# Reading a nanobody interface on a cupin barrel

The target is a Cupin 2 conserved barrel domain-containing protein, or possibly one domain of it.

Target sequence: MLIKKDKAKIVDKGAKKIRKYTSPGRKLEINHMILNGRTPEREGTFLCETKVHFMVFVIKGNGKMYVGDEIFEVSEGDCVDVPAGTKFAAEGYDFEYITAESPAWYSEQATIVDKDGNIVEK

Starting nanobody: DVQLVESGGGLVQPGGSLRLSCAASESIFRGYSMAWYRQGPGEQRELVAVIFVSGSTGYADSVKGRFTISRDNAKNMVYLLMSNLRPEDTAVYYCNRLRRDPWGQGTQVTVSS

The site spans the target's Asp12 to Lys16, Asn36 to Arg38, Glu41 to Glu43, and Glu91 to Tyr93. It is mostly loop, with charged side chains set among glycines whose backbone is open to a partner. Numbering runs sequentially along each chain, without an antibody scheme.

Every structure and outcome here is computed from modelled interfaces, not measured. Each trial changes the binder and is compared with the best design so far, the incumbent.

## 1. What does S33T do in CDR1?

Predicted binding is improved, and the change is kept. The binder's Ser33 has no consistent contact, whereas threonine brushes the target's Gly37 and Arg38. Its extra methyl group may fill a little space against this loop.

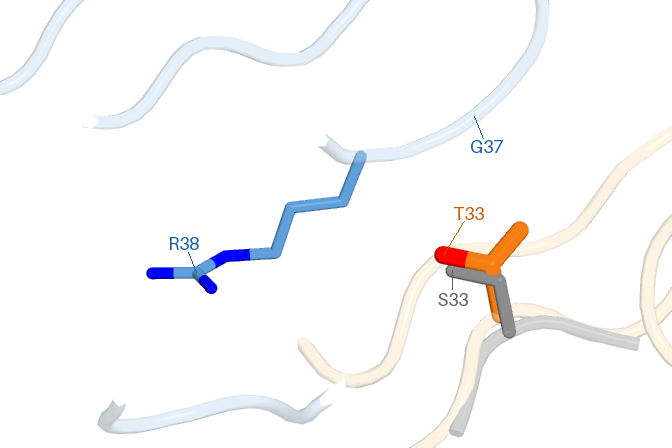
S33T beside target Gly37 and Arg38, with the old side chain gray, the new one orange and target residues blue. These views use one predicted model apiece and draw its polar contacts as dashes; some don't hold up in repeat predictions, and the text doesn't count them.

## 2. How does Y32W + G58W fare?

It ranks far lower and is dropped. The binder's Tyr32 rests against target Glu41 and Arg42, while Gly58 in CDR2 grazes target Tyr93. With both tryptophans, no reliable binding arrangement emerges. Crowding is plausible at either position.

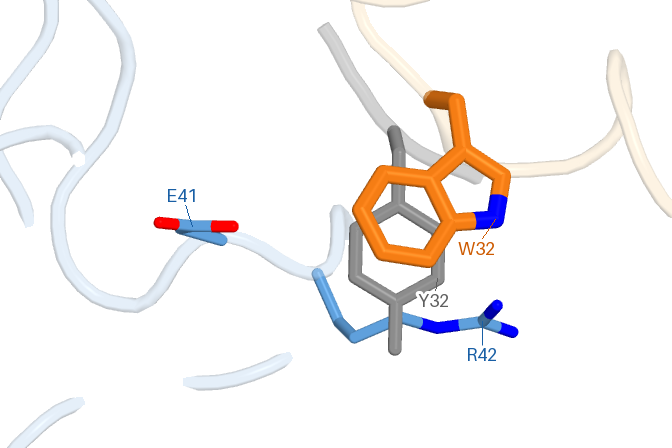
Y32W with target Glu41 and Arg42.

## 3. What follows from R30P + F52S?

Computed binding goes down sharply, so the incumbent stays. In the binder, Arg30 makes a backbone hydrogen bond to target Arg42, and Phe52 lies against target Gly37, Glu91 and Gly92. Proline constrains the backbone and serine removes a hydrophobic surface. Either could matter, but the variant cannot be placed with confidence.

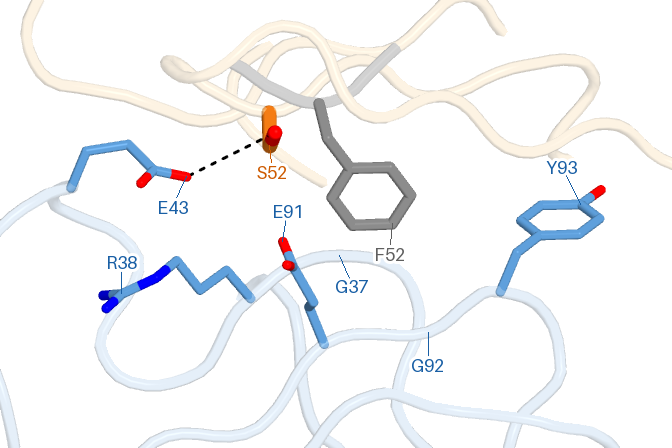
F52S with target Gly37, Arg38, Glu43 and Glu91 to Tyr93.

## 4. And F52Y + G58M?

The pair is predicted to be very damaging and is discarded. Tyrosine adds a hydroxyl to the binder ring facing target Glu91, while methionine puts a long side chain near target Tyr93. The pose becomes uncertain, and the two effects cannot be separated.

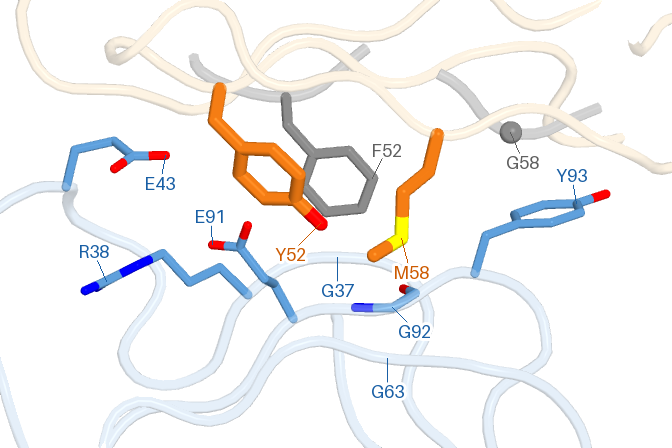
F52Y + G58M with nearby target residues including Gly37, Glu91, Gly92 and Tyr93.

## 5. Where does Y32I + F52M rank?

It ranks lower and is set aside. Both binder positions stay hydrophobic but lose the flat rings that meet the target around Glu41 and Glu91. Shape may count as well as hydrophobicity, though there is no dependable model to check.

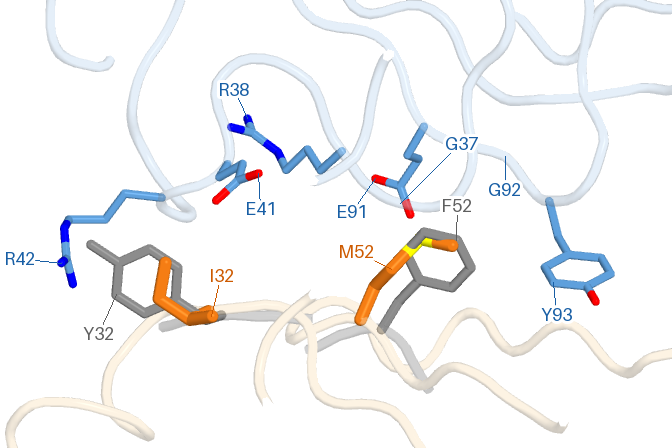
Y32I + F52M with target residues including Gly37, Glu41, Arg42 and Glu91.

## 6. What comes of Y59F + R99I?

Predicted binding is greatly reduced, and the incumbent holds. The binder's Tyr59 only skims target Tyr93, but Arg99 in CDR3 forms a salt bridge with target Asp12 and a hydrogen bond to the Gly14 backbone. Isoleucine's side chain can do neither, making it the likelier, though unproven, reason no convincing pose appears.

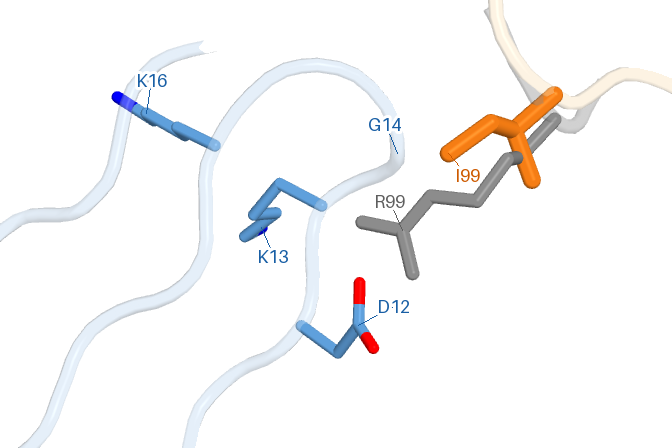
R99I with target Asp12, Lys13, Gly14 and Lys16.

## 7. What happens with G31H + G58M?

This variant ranks much lower and is abandoned. The binder's Gly31 hydrogen-bonds to target Glu43, backbone to backbone, and Gly58 sits near target Tyr93. Side chains could obstruct either close approach or strain the loops, but the model is too uncertain to say which.

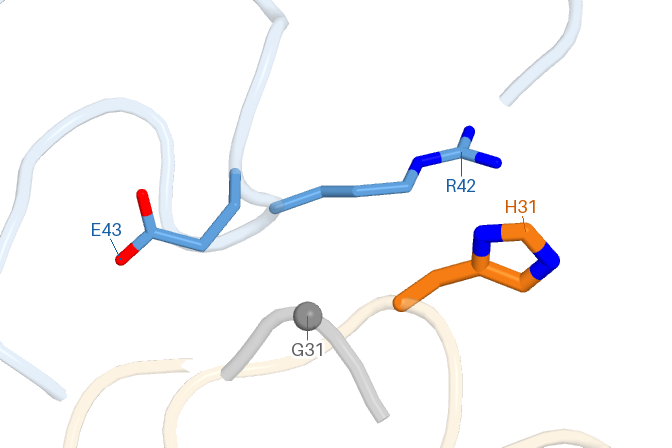
G31H with target Arg42 and Glu43.

## 8. How does F52H + R100T compare?

Computed binding goes down steeply, and neither change is kept. Histidine makes the binder ring beside target Glu91 more polar. Threonine replaces the binder's Arg100, which leans on target Gly14 and forms a salt bridge with Glu41. With no trustworthy pose, the cause stays open.

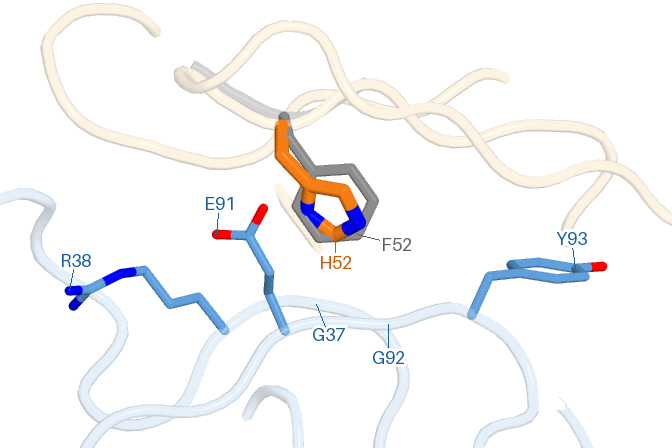
F52H with target Gly37, Arg38 and Glu91 to Tyr93.

## 9. What does V50Q do in CDR2?

It is predicted to be advantageous and joins the incumbent. The binder's Val50 simply rests against target Tyr93. Glutamine keeps that contact and adds hydrogen bonds to the backbone of target Gly37 and Gly92, while binder Leu98 gains contact with target Glu41. A longer side chain with an amide tip seems to suit these glycines, which have no side chains to shield their backbone.

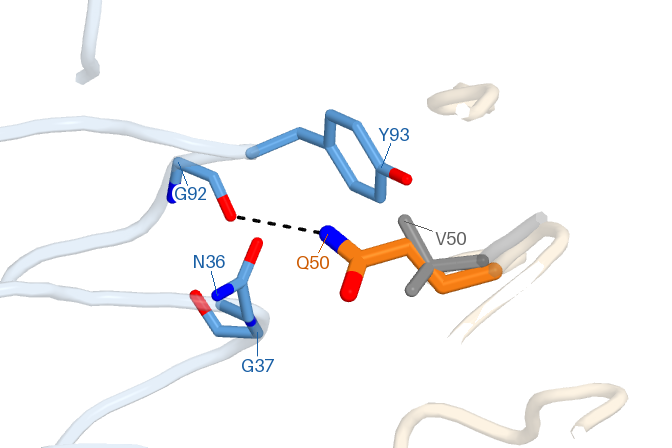
V50Q with target Asn36, Gly37, Gly92 and Tyr93.

## 10. What is the effect of L98S in CDR3?

The design ranks higher and becomes the incumbent. The binder's Leu98 touches target Ala15, Gly37 and Glu41, whereas serine sits against Gly14 and Ala15. The contacts alone do not explain the gain. A small polar residue may fit more comfortably among these charged loops.

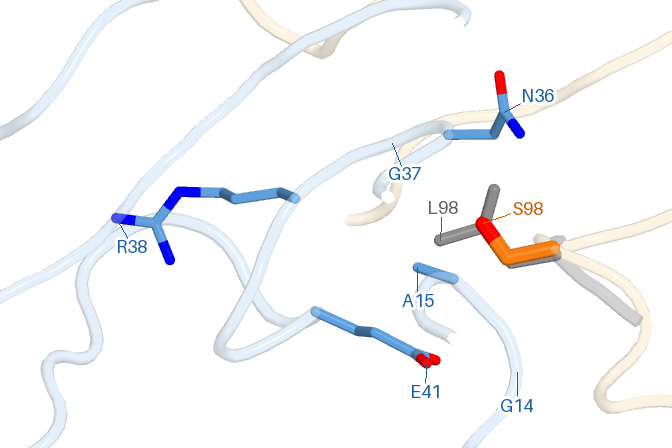
L98S with target Gly14, Ala15, Asn36 to Arg38 and Glu41.

## 11. What does the charge reversal R100E bring?

Predicted binding is essentially unchanged, so arginine stays. Glutamate loses the salt bridge to target Glu41, but remains against target Gly14 and hydrogen-bonds to its backbone. The binder's Ser98 also loses contact with target Ala15. Gains and losses may cancel, and this salt bridge appears replaceable.

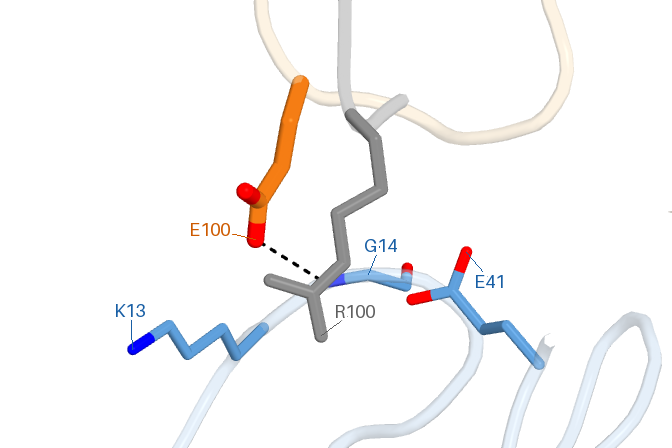
R100E with target Lys13, Gly14 and Glu41.

## 12. How does F52L + Y59I turn out?

Computed binding goes up, and both changes are carried forward. The binder's Leu52 retains the contact with target Glu91 but gives up Gly37 and Gly92. Ile59 grazes target Tyr93, just as tyrosine does. Nothing in these contacts accounts for the improvement, and neither change can be credited alone. The ring at 52 is evidently dispensable in this background.

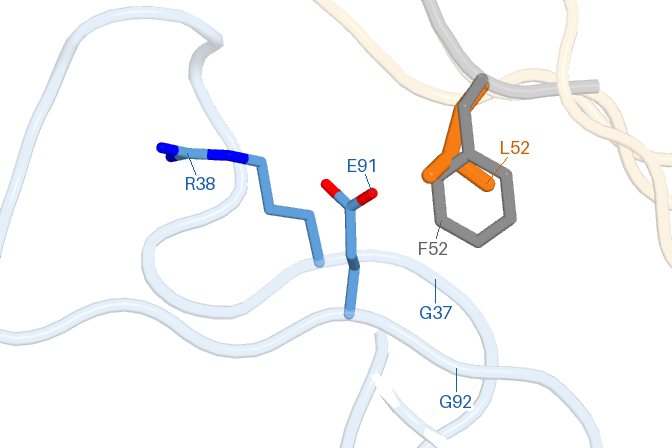
F52L with target Gly37, Arg38, Glu91 and Gly92.

## 13. What does G58Y do by itself?

It is predicted to be severely damaging and is rejected. The binder's Gly58 makes only light contact with target Tyr93, yet tyrosine here leaves no credible pose. The position probably needs glycine's small size or backbone freedom, which would also fit the earlier pairs containing tryptophan or methionine there.

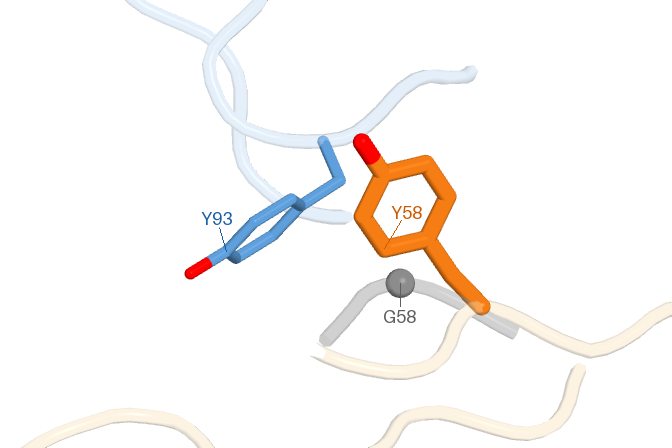
G58Y with target Tyr93.

## 14. Where does G58H + R99L land?

It ranks far below the incumbent, which remains. Histidine adds bulk near target Tyr93, and leucine cannot reproduce arginine's bonds to target Asp12 and Gly14. No firm arrangement is found, and either change could be responsible.

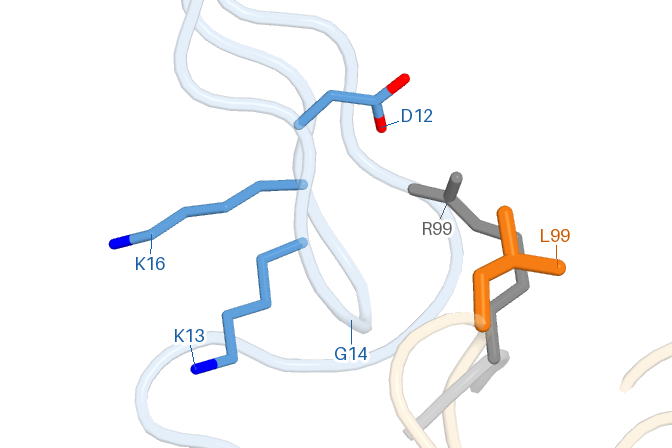
R99L, laid onto the earlier design's pose, with target Asp12, Lys13, Gly14 and Lys16.

## 15. What results from V53A + D101S?

Predicted binding is improved, and the pair is adopted. The binder's Ala53 lies against target Glu43 as valine does, and position 101 has no lasting contact before or after. Binder Ser98 registers added contact with target Gly14. Less bulk at 53 or removal of the charge at 101 might help the loops settle, but the contacts say little.

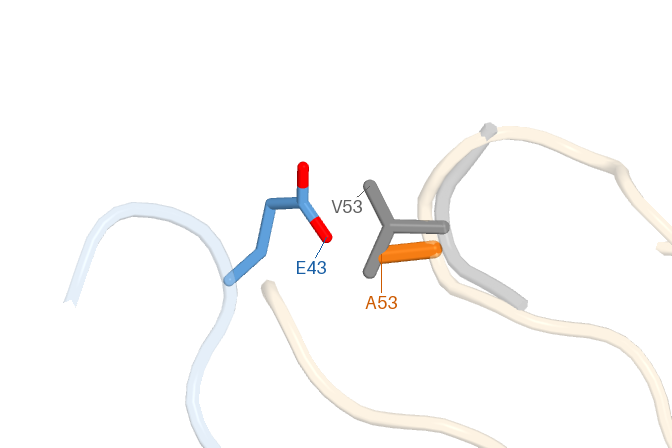
V53A with target Glu43.

## 16. What about Y32E + R99K?

Computed binding goes down a long way, and the incumbent stands. The binder's Glu32 still touches target Glu41 and Arg42, gaining a salt bridge with the arginine but bringing like charges together at the glutamate. Lys99 keeps the salt bridge to target Asp12 and bonds to Gly14 backbone to backbone. Repulsion, the lost ring or lysine's smaller charged tip could each contribute.

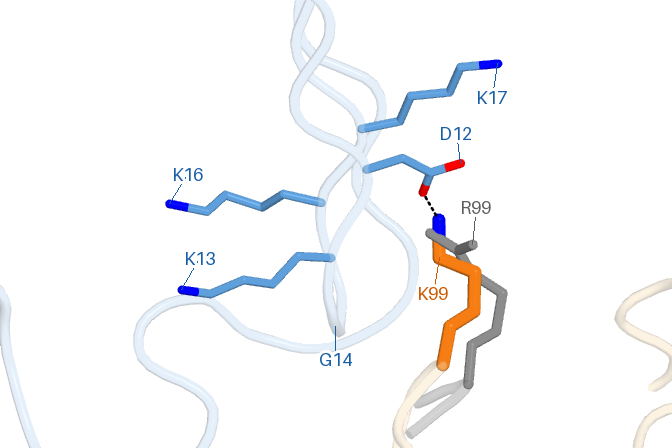
R99K with target Asp12, Lys13, Gly14, Lys16 and Lys17.

## What this target wants from a binder

The best design comes from trial 15 and carries S33T + V50Q + F52L + V53A + Y59I + L98S + D101S. It ranks far higher than the start, and its interface is predicted with confidence.

Final nanobody: DVQLVESGGGLVQPGGSLRLSCAASESIFRGYTMAWYRQGPGEQRELVAQILASGSTGIADSVKGRFTISRDNAKNMVYLLMSNLRPEDTAVYYCNRSRRSPWGQGTQVTVSS

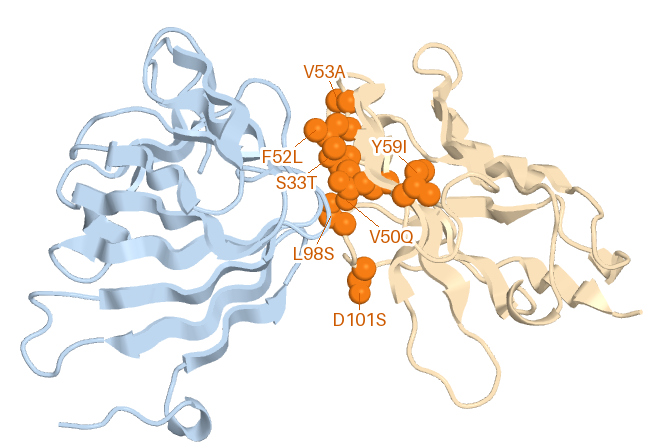
The final complex, with the target pale blue, the binder pale orange and side chains that differ from the start as orange spheres.

The predictions favor a binder that hydrogen-bonds to the backbone of the target's glycines. Gln50 reaches target Gly37 and Gly92, while Arg99 reaches Gly14 and pairs with Asp12. The binder's own backbone holds target Glu43 through Gly31 and Tyr93 through Ala60.

Around these bonds, the models favor modest side chains: threonine at 33, serine at 98 and, with support only from paired changes, leucine at 52 and alanine at 53. Binder Tyr32 covers target Glu41 and Arg42, and framework Leu47 rests on Asn36 and Tyr93. Position 100 accepts either arginine or glutamate.

The clearest thing to avoid is bulk at binder position 58. The predictions also favor keeping Gly31, Tyr32 and Arg99, although each is replaced only alongside another change.